Engineer: A tyrosine on a strand, next to a loop rich in acidic residues, marks this site on the bleomycin resistance protein of Auxenochlorella protothecoides.

The target sequence is: MSVLARLHPLTFCKPSLSIPHFRSRGLASSIAKFSRPAMLTPRILGAVPIVPVSSIKDSLTWYEKLGFVPRTDEDGDADNYALLTLGPVELHLRQVNSSEKLDAEANANGVYVRVEGLDALHDEFKGKGLSSLKGVQDTQWGMREFALSDPDGTLLRFGQIKTNS

The starting design, a helical minibinder of 77 residues, is: GISEEELEKLRRKLLKRIMIAKYGLVSAKSVAKVRKLYRRIKRLYKENPGFEELAASLAAVEEVKEEMERQYEEQQQ

Folding the sequences together gives this model.
Amino acid sequence: MSVLARLHPLTFCKPSLSIPHFRSRGLASSIAKFSRPAMLTPRILGAVPIVPVSSIKDSLTWYEKLGFVPRTDEDGDADNYALLTLGPVELHLRQVNSSEKLDAEANANGVYVRVEGLDALHDEFKGKGLSSLKGVQDTQWGMREFALSDPDGTLLRFGQIKTNS
Amino acid sequence: GISEEELEKLRRKLLKRIMIAKYGLVSAKSVAKVRKLYRRIKRLYKENPGFEELAASLAAVEEVKEEMERQYEEQQQ
């Protein structure tokens, strides 16, 4: 599966001619006058949680209550992998396969979302029928946050740095 | 040609097909959808010859399509 193993889902980097690492420094320097640039400077563009779910359809309904927007489907068809965004945050949903079982009581998956306007966001969530929504708390480590669990027990925490103003 | 918005839609659709194949989540619908995406990218490349990203996308979707077809055939045996 060379293409599937090599294609990063979010990158369409131009695969130009790959120039070998210059290990013979003196000679390679003279030869390199005709070479194209060898390497792109690496840039880390972000990290995207991939959340396992028992039902893509049910999970999409739940995550949309939080304001996540599906980014790939125009027809509403139930796919086995969903790409979601909430502002600058990306999150993916992966349908578990037949050999996987999710146990909401034993699910250790978690996503931490840094926000501004945490109390206003919590107020918005209160009106959405989210039975797992917890109240806002000030934590011992300097955060103001709240949490809720998705239908499969994945914990989402929303937090902001608590100011002492 | 093709707008950046249309390219971004293709990128997301292609990524979705890749991840379905990678996790082994292939169904008859998955095969139908990747075949549809293959035809769309092939048409777009013909309409925009020399567009490198579309050429790369065509190569990628063809490989994903063949892999999904293989996975689906294995499931039927």
């Amino acid at each position: 599966m060379s293409v599937l193993a090599r294609l990063h889902p979010l990158t369409f980097c131009k695969p130009s001619l790959s120039i070998p690492h210059f290990r013979s420094r003196g000679l390679a320097s003279s030869i390199a006058k005709f070479s194209r640039p060898a390497m792109l400077t690496p840039r880390i563009l972000g990290a995207v949680p991939i959340v396992p779910v028992s039902s893509i359809k049910d999970s999409l309904t739940w995550y949309e209550k939080l304001g996540f927007v599906p980014r790939t489907d125009e027809d509403g068809d139930a796919d086995n992998y969903a790409l979601l965004t909430l502002g600058p945050v990306e999150l993916h949903l992966r349908q578990v396969n037949s050999s996987e079982k999710l146990d909401a009581e034993a699910n250790a998956n978690g996503v931490y979302v840094r926000v501004e306007g945490l109390d206003a966001l919590h107020d918005e969530f209160k009106g959405k029928g989210l039975s797992s929504l917890k109240g806002v708390q000030d934590t011992q480590w300097g955060m103001r946050e709240f949490a809720l669990s998705d239908p499969d027990g994945t914990l989402l925490r929303f937090g902001q740095i608590k100011t002492n103003s | 040609g093709i707008s950046e918005e249309e390219l971004e839609k293709l990128r997301r659709k292609l990524l979705k097909r890749i991840m379905i194949a990678k996790y082994g989540l292939v169904s008859a619908k998955s095969v139908a959808k990747v075949r549809k995406l293959y035809r769309r990218i092939k048409r777009l490349y013909k309409e925009n010859p020399g567009f490198e990203e579309l050429a790369a996308s065509l190569a990628a979707v063809e490989e994903v399509k063949e892999e999904m077809e293989r996975q689906y055939e294995e499931q039927q045996q």

How do they meet?

Analyst: The binder's first helix lies against that tyrosine, target Tyr81, and nearby Leu83, and also reaches target Leu7 and Phe12. Its second helix presents lysines to target Asp77 and Asp79. Every structure and effect on binding described here comes from computation rather than experiment.

Engineer: Binder Arg11, in the first helix, has no steady target contact. What does Arg11→Tyr do?

Analyst: It is predicted to be harmless, with no clear benefit. The tyrosine rests against target Phe12, and binder Glu63 gains a salt bridge to target Arg6, but these additions apparently count for little. The starting design remains the current lead.

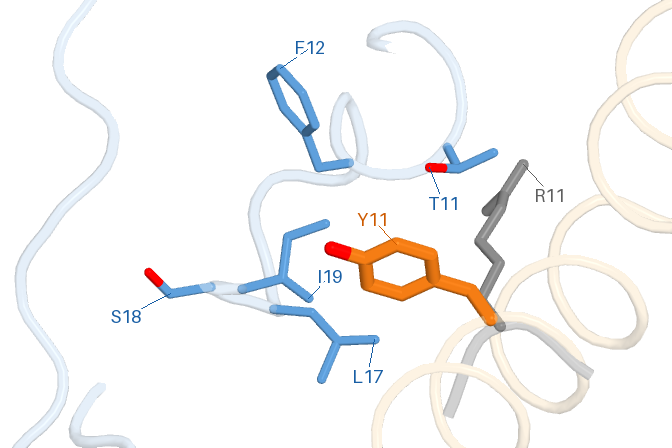
Arg11→Tyr is shown with the old side chain gray, the new one orange, and target residues including Thr11 and Phe12 blue. The close-ups each come from a single predicted structure, whose polar contacts are dashed; the text goes by what most predictions agree on, which may be fewer bonds.

Engineer: Binder Glu52, in the third helix, just grazes target Lys14. What about Glu52→Asp?

Analyst: The variant scores level with the current lead and is set aside. The binder shifts, and the shorter acid has no lasting partner, suggesting that the original contact matters little.

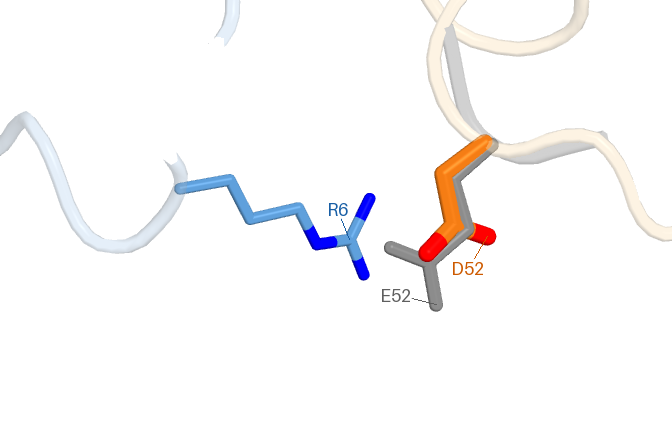
Glu52→Asp is shown with target Arg6.

Engineer: Binder Leu25 sits in a loop against target Asn80 and Asn97, with a backbone hydrogen bond to Asn80. How does Leu25→Val fare?

Analyst: It comes out behind in the prediction, and no reliable binding arrangement emerges. Valine is shorter and branches closer to the backbone, so it may fail to reach the surface that leucine covers.

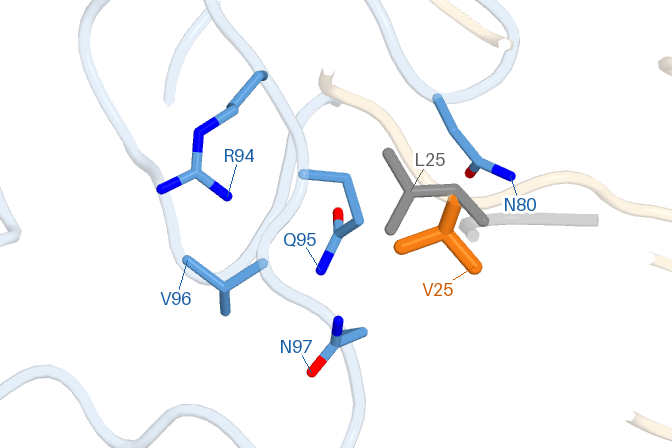
Leu25→Val appears with target Asn80, Gln95 and Asn97.

Engineer: Back at binder Glu52, with its faint touch on target Lys14, what does Glu52→Ile give?

Analyst: It is predicted to be tolerated, leaving the current lead in place. The binder again shifts, and isoleucine finds no steady contact. Neither charge nor hydrophobicity seems important here.

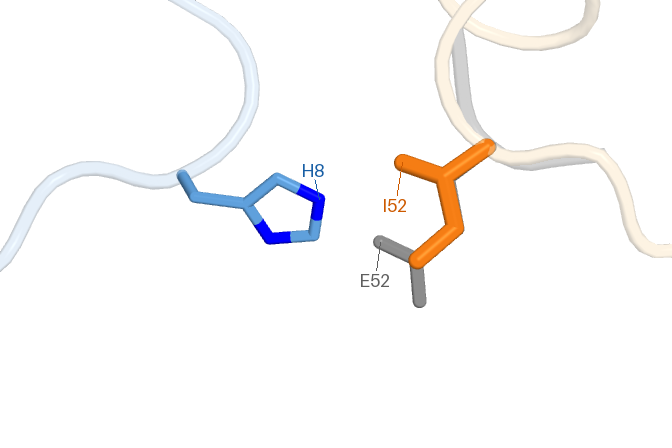
Glu52→Ile is drawn with target His8.

Engineer: Binder Ala60, in the third helix, only brushes target Leu7. What happens with Ala60→Gly?

Analyst: It is predicted to destabilize the complex severely, and the binder's placement becomes uncertain. So slight a contact does not explain that. Glycine favors helices much less than alanine does, so the cost may lie in the binder's own fold.

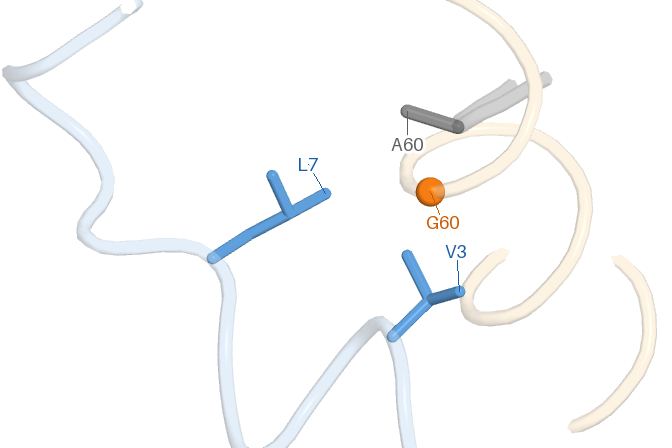
Ala60→Gly is shown with target Val3 and Leu7.

Engineer: One variant combines Arg11→Met, Leu15→Trp and Lys16→Asn in the first helix. Binder Arg11 has no regular partner, Leu15 and Lys16 touch target Leu83, and Lys16 forms a salt bridge with target Asp79. What is the result?

Analyst: It scores far below the current lead, with no trustworthy model of the complex. Asparagine cannot keep the salt bridge, and tryptophan may be too bulky beside target Leu83, but their effects cannot be separated.

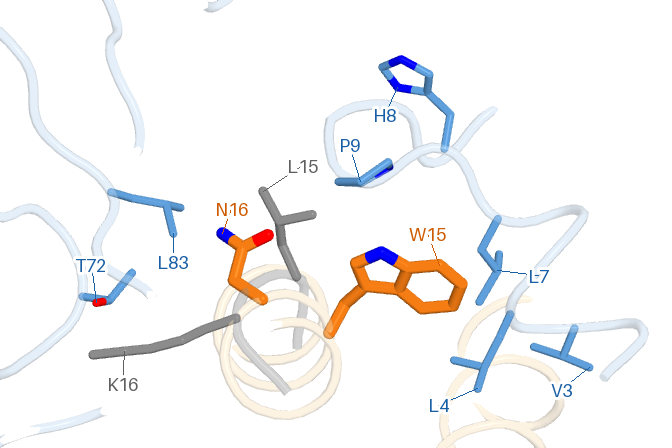
Lys16→Asn and Leu15→Trp appear with target Leu7, Thr72 and Leu83.

Engineer: Binder Arg17 pairs with target Asp79, binder Lys33 pairs with both Asp77 and Asp79, and binder Val64 has no steady contact. What about Arg17→Lys, Lys33→Arg and Val64→Phe, one in each helix?

Analyst: Together they are predicted to be very damaging, and the binder has no convincing position. The charges are preserved, so perhaps the salt bridges depend on side-chain shape, or phenylalanine crowds the binder's own helices.

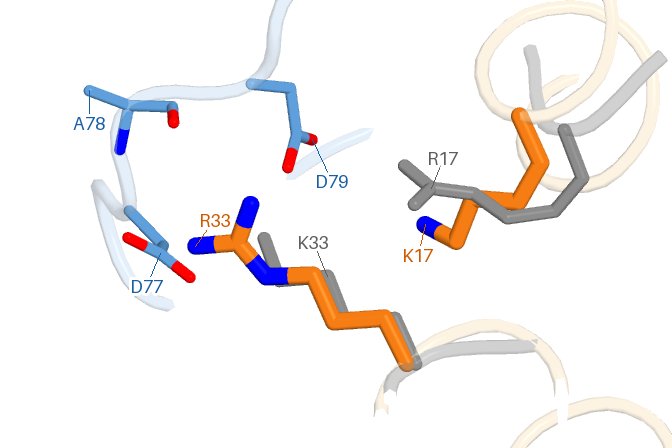
Lys33→Arg and Arg17→Lys are drawn with target Asp77, Ala78 and Asp79.

Engineer: Binder Arg11, along with Glu67 and Gln71 in the third helix, makes no consistent target contact. How do Arg11→Met, Glu67→Trp and Gln71→Lys do?

Analyst: This variant comes out far behind in the prediction and cannot be placed with confidence. Lost contacts offer no explanation, and no single mutation can be blamed.

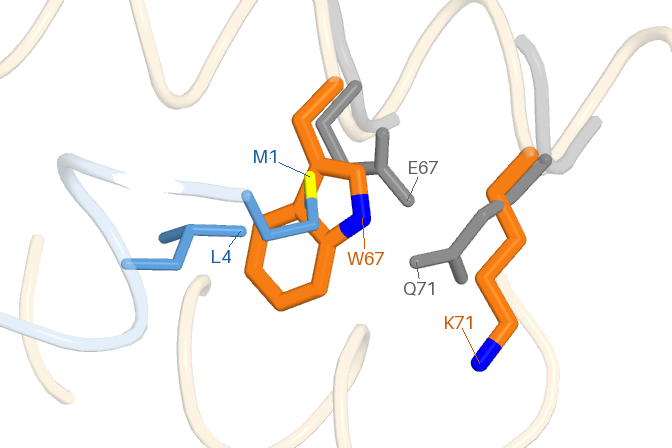
Glu67→Trp and Gln71→Lys are shown with target Met1 and Leu4.

Engineer: Binder Tyr23, late in the first helix, lies against target Tyr81 and Arg94. What does Tyr23→Lys do?

Analyst: It is predicted to be very harmful, leaving no dependable binding arrangement. An aromatic ring offers a broad face to both tyrosine and arginine. Lysine probably loses that packing while bringing a positive charge near target Arg94.

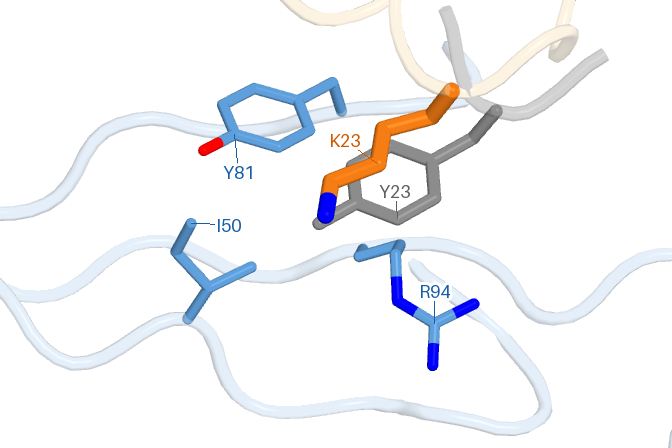
Tyr23→Lys appears with target Ile50, Tyr81 and Arg94.

Engineer: Consider Arg11→Val, Arg17→Lys and Lys33→Glu. Binder Arg11 lacks a steady partner, while Arg17 bridges to target Asp79, and Lys33 to target Asp77 and Asp79. How does that compare?

Analyst: It scores far below the current lead, and its contacts cannot be read reliably. Glutamate facing the target's aspartates is a plausible source of repulsion, although the other mutations may contribute.

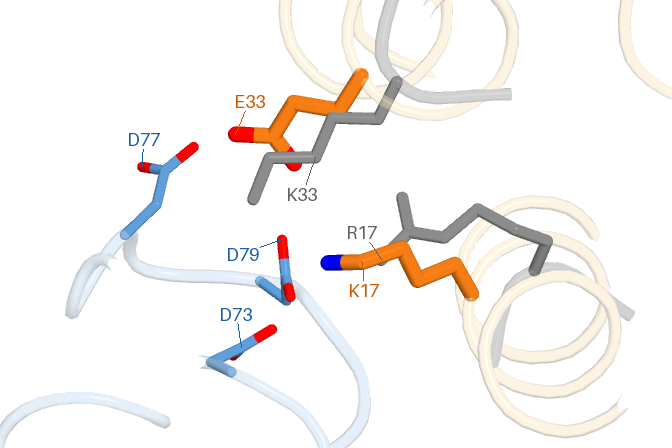
Lys33→Glu and Arg17→Lys are drawn with target Asp73, Asp77 and Asp79.

Engineer: Binder Arg12, in the first helix, touches target Leu83 and Arg71, close to the latter's positive charge. What about Arg12→Trp?

Analyst: It is predicted to stabilize the complex, and this variant becomes the current lead. The binder shifts, with tryptophan keeping both contacts and extending to target Thr85 and Glu90, while binder Lys16 reaches target Thr72. The likely benefit is that a repelling charge gives way to a flat, neutral ring that can lie against arginine.

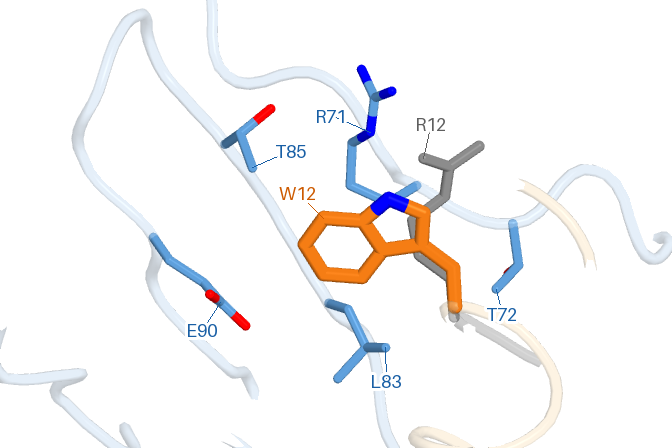
Arg12→Trp is shown with target Arg71, Leu83, Thr85 and Glu90.

Engineer: With Trp12 carried forward, binder Ala60 rests on target Leu7, while binder Ala56 and Glu73 have no steady contacts. What do Ala56→Arg, Ala60→Thr and Glu73→Ala do in the third helix?

Analyst: They are predicted to be tolerated, without displacing the current lead. The binder moves, and none of the new residues holds a target contact. Losing the touch on Leu7 appears cheap, which fits the idea that glycine at binder position 60 troubles the helix itself.

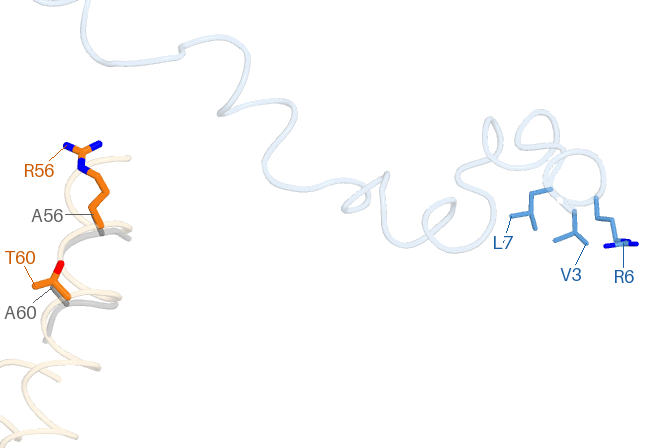
Ala60→Thr and Ala56→Arg appear with target Val3, Arg6 and Leu7.

Engineer: In the current lead, binder Arg11, Lys13 and Glu63 touch target Phe12, Glu74 and Val3, respectively. What follows from Arg11→Met, Lys13→Tyr and Glu63→Gln?

Analyst: The combination is predicted to destabilize the complex greatly, with no credible placement. Removing a positive charge beside target Glu74 may hurt. Every variant containing Arg11→Met fares badly, but that mutation never appears alone, so its role is unresolved.

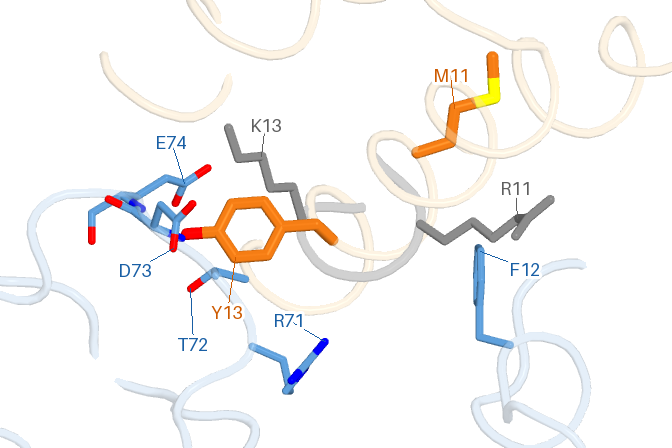
Lys13→Tyr and Arg11→Met are shown with target Phe12, Arg71 and Glu74.

Engineer: Along the first helix, binder Leu15 contacts target Phe12 and Leu83, Ile18 contacts target Leu4 and Leu7, and Met19 contacts target Tyr81. What about Leu15→Val, Ile18→Met and Met19→Pro?

Analyst: The variant comes out far behind in the prediction, and how it would bind is unclear. Proline is the natural suspect, since it lacks the backbone hydrogen that a helix needs, though the other mutations also reshape this hydrophobic face.

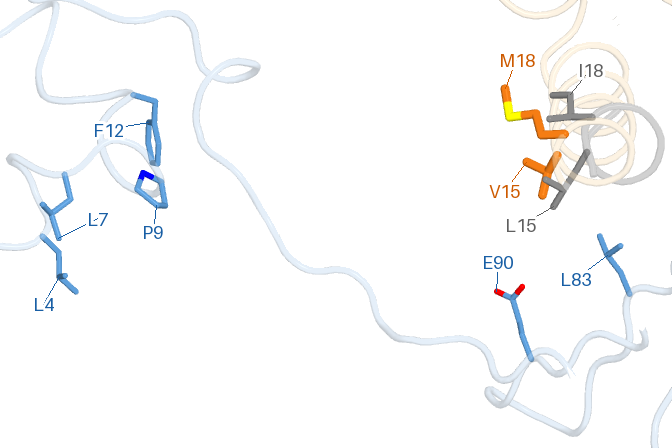
Leu15→Val and Ile18→Met are drawn with target Leu4, Leu7, Phe12 and Leu83.

Engineer: Binder Arg17 still has its salt bridge to target Asp79. How does Arg17→Ile fare alone?

Analyst: It scores about even with the current lead and is not kept. Isoleucine makes no steady contact, but the binder shifts and its Ile20 meets target Tyr81. The salt bridge seems dispensable, or the added packing may offset its loss.

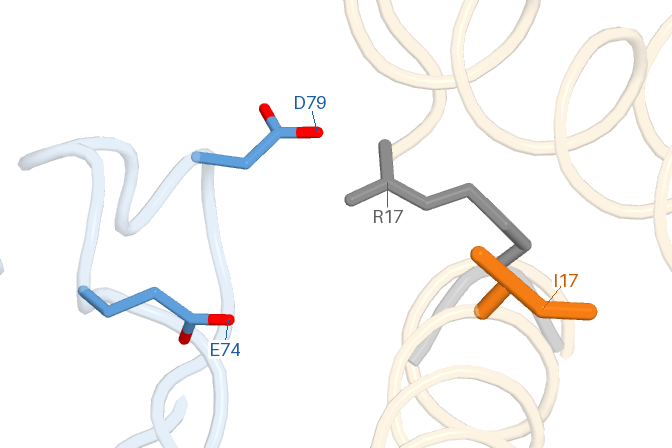
Arg17→Ile appears with target Glu74 and Asp79.

Engineer: Take Leu15→Met, Arg17→Tyr and Met19→Phe. Binder Leu15 lies on target Phe12 and Leu83, Arg17 pairs with target Asp79, and Met19 touches target Tyr81. What happens?

Analyst: The set is predicted to be highly damaging. Methionine keeps only target Leu83, tyrosine skims Asp79, and phenylalanine reaches Ile50, Tyr81 and His92. Meanwhile the binder shifts, and its Tyr23 loses target Tyr81 and Arg94. The new ring at position 19 may displace Tyr23, trading valuable contacts for poorer ones, though no variant isolates that effect.

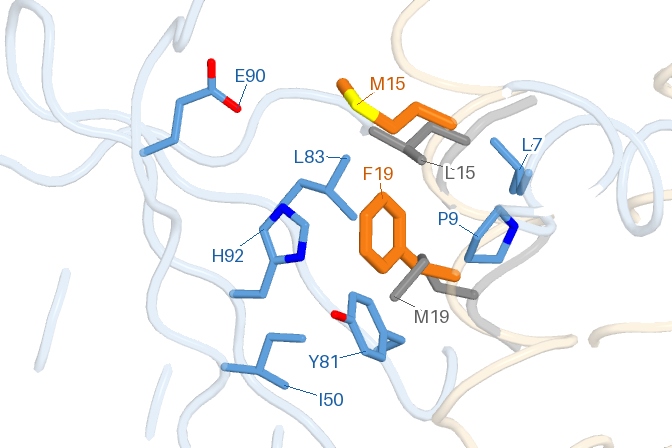
Met19→Phe and Leu15→Met are shown with target Ile50, Tyr81, Leu83 and His92.

Engineer: Binder Leu14 grazes target Leu7, and Leu15 touches target Phe12 and Leu83. Binder Lys16 hydrogen-bonds to target Thr72, bridges to Asp79 and lies against Leu83. What do Leu14→Met, Leu15→Ile and Lys16→Arg give?

Analyst: This variant comes out ahead in the prediction and becomes the current lead. Methionine settles against target Leu7, and isoleucine retains Leu83. Arginine hydrogen-bonds to the backbone of target Arg71, Ala78 and Tyr81, forms a salt bridge with Asp73, and rests on Ala78 and Leu83.

As the binder shifts, its Arg17 pairs with target Asp73 and its Ile20 meets target Tyr81. Binder Trp12 gains target Thr72 but gives up Leu83, Thr85 and Glu90. Arginine's branched tip can donate hydrogen bonds in more directions than lysine's, which plausibly anchors the target loop, but the credit belongs to the mutations jointly.

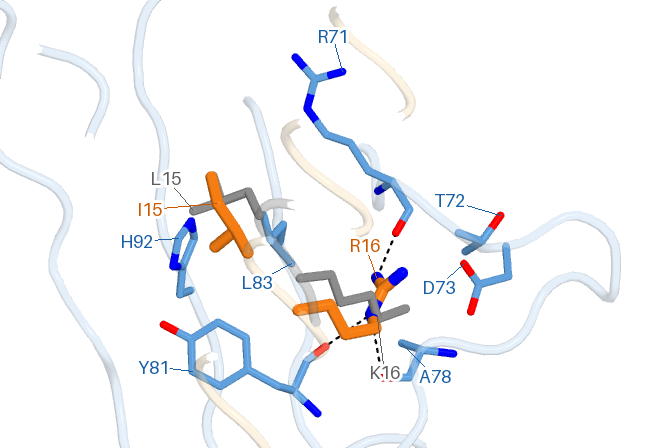
Lys16→Arg and Leu15→Ile appear with target Arg71, Asp73, Ala78, Tyr81 and Leu83.

Engineer: Which design is best overall?

Analyst: The one carrying Arg12→Trp, Leu14→Met, Leu15→Ile and Lys16→Arg. It scores far above the starting design in the prediction, and its interface is modelled with confidence.

Its sequence is: GISEEELEKLRWKMIRRIMIAKYGLVSAKSVAKVRKLYRRIKRLYKENPGFEELAASLAAVEEVKEEMERQYEEQQQ

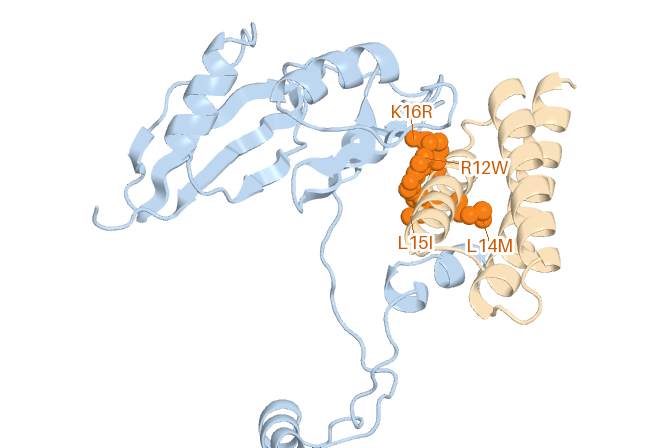
The whole final complex is shown with the target pale blue, the binder pale orange, and side chains that differ from the start as orange spheres.

Engineer: What does this target want from a binder?

Analyst: The predictions favor a first helix that carries most of the interface. On the binder, that means tryptophan at 12 against target Arg71, arginine at 16 reaching the backbone around the acidic loop, and tyrosine at 23 against target Tyr81 and Arg94. Medium-sized hydrophobic side chains at binder positions 14, 15, 18, 19 and 20 cover target Leu4, Leu7, Tyr81 and Leu83, though the choices at 14, 15 and 16 are supported only as a group. Leucine is preferred to valine at binder position 25, beside target Asn80.

The favored design also faces target Asp73, Glu74, Asp75 and Asp77 with positive charges from binder Lys13, Arg17, Lys29, Lys33 and Arg40, although Arg17 looks replaceable in an earlier lead. The predictions argue against arginine at binder position 12, lysine at 23 and glycine at 60. Less certainly, because the evidence comes from combined mutations, they discourage an acid at 33, proline in the first helix, and bulky rings at 15 or 19.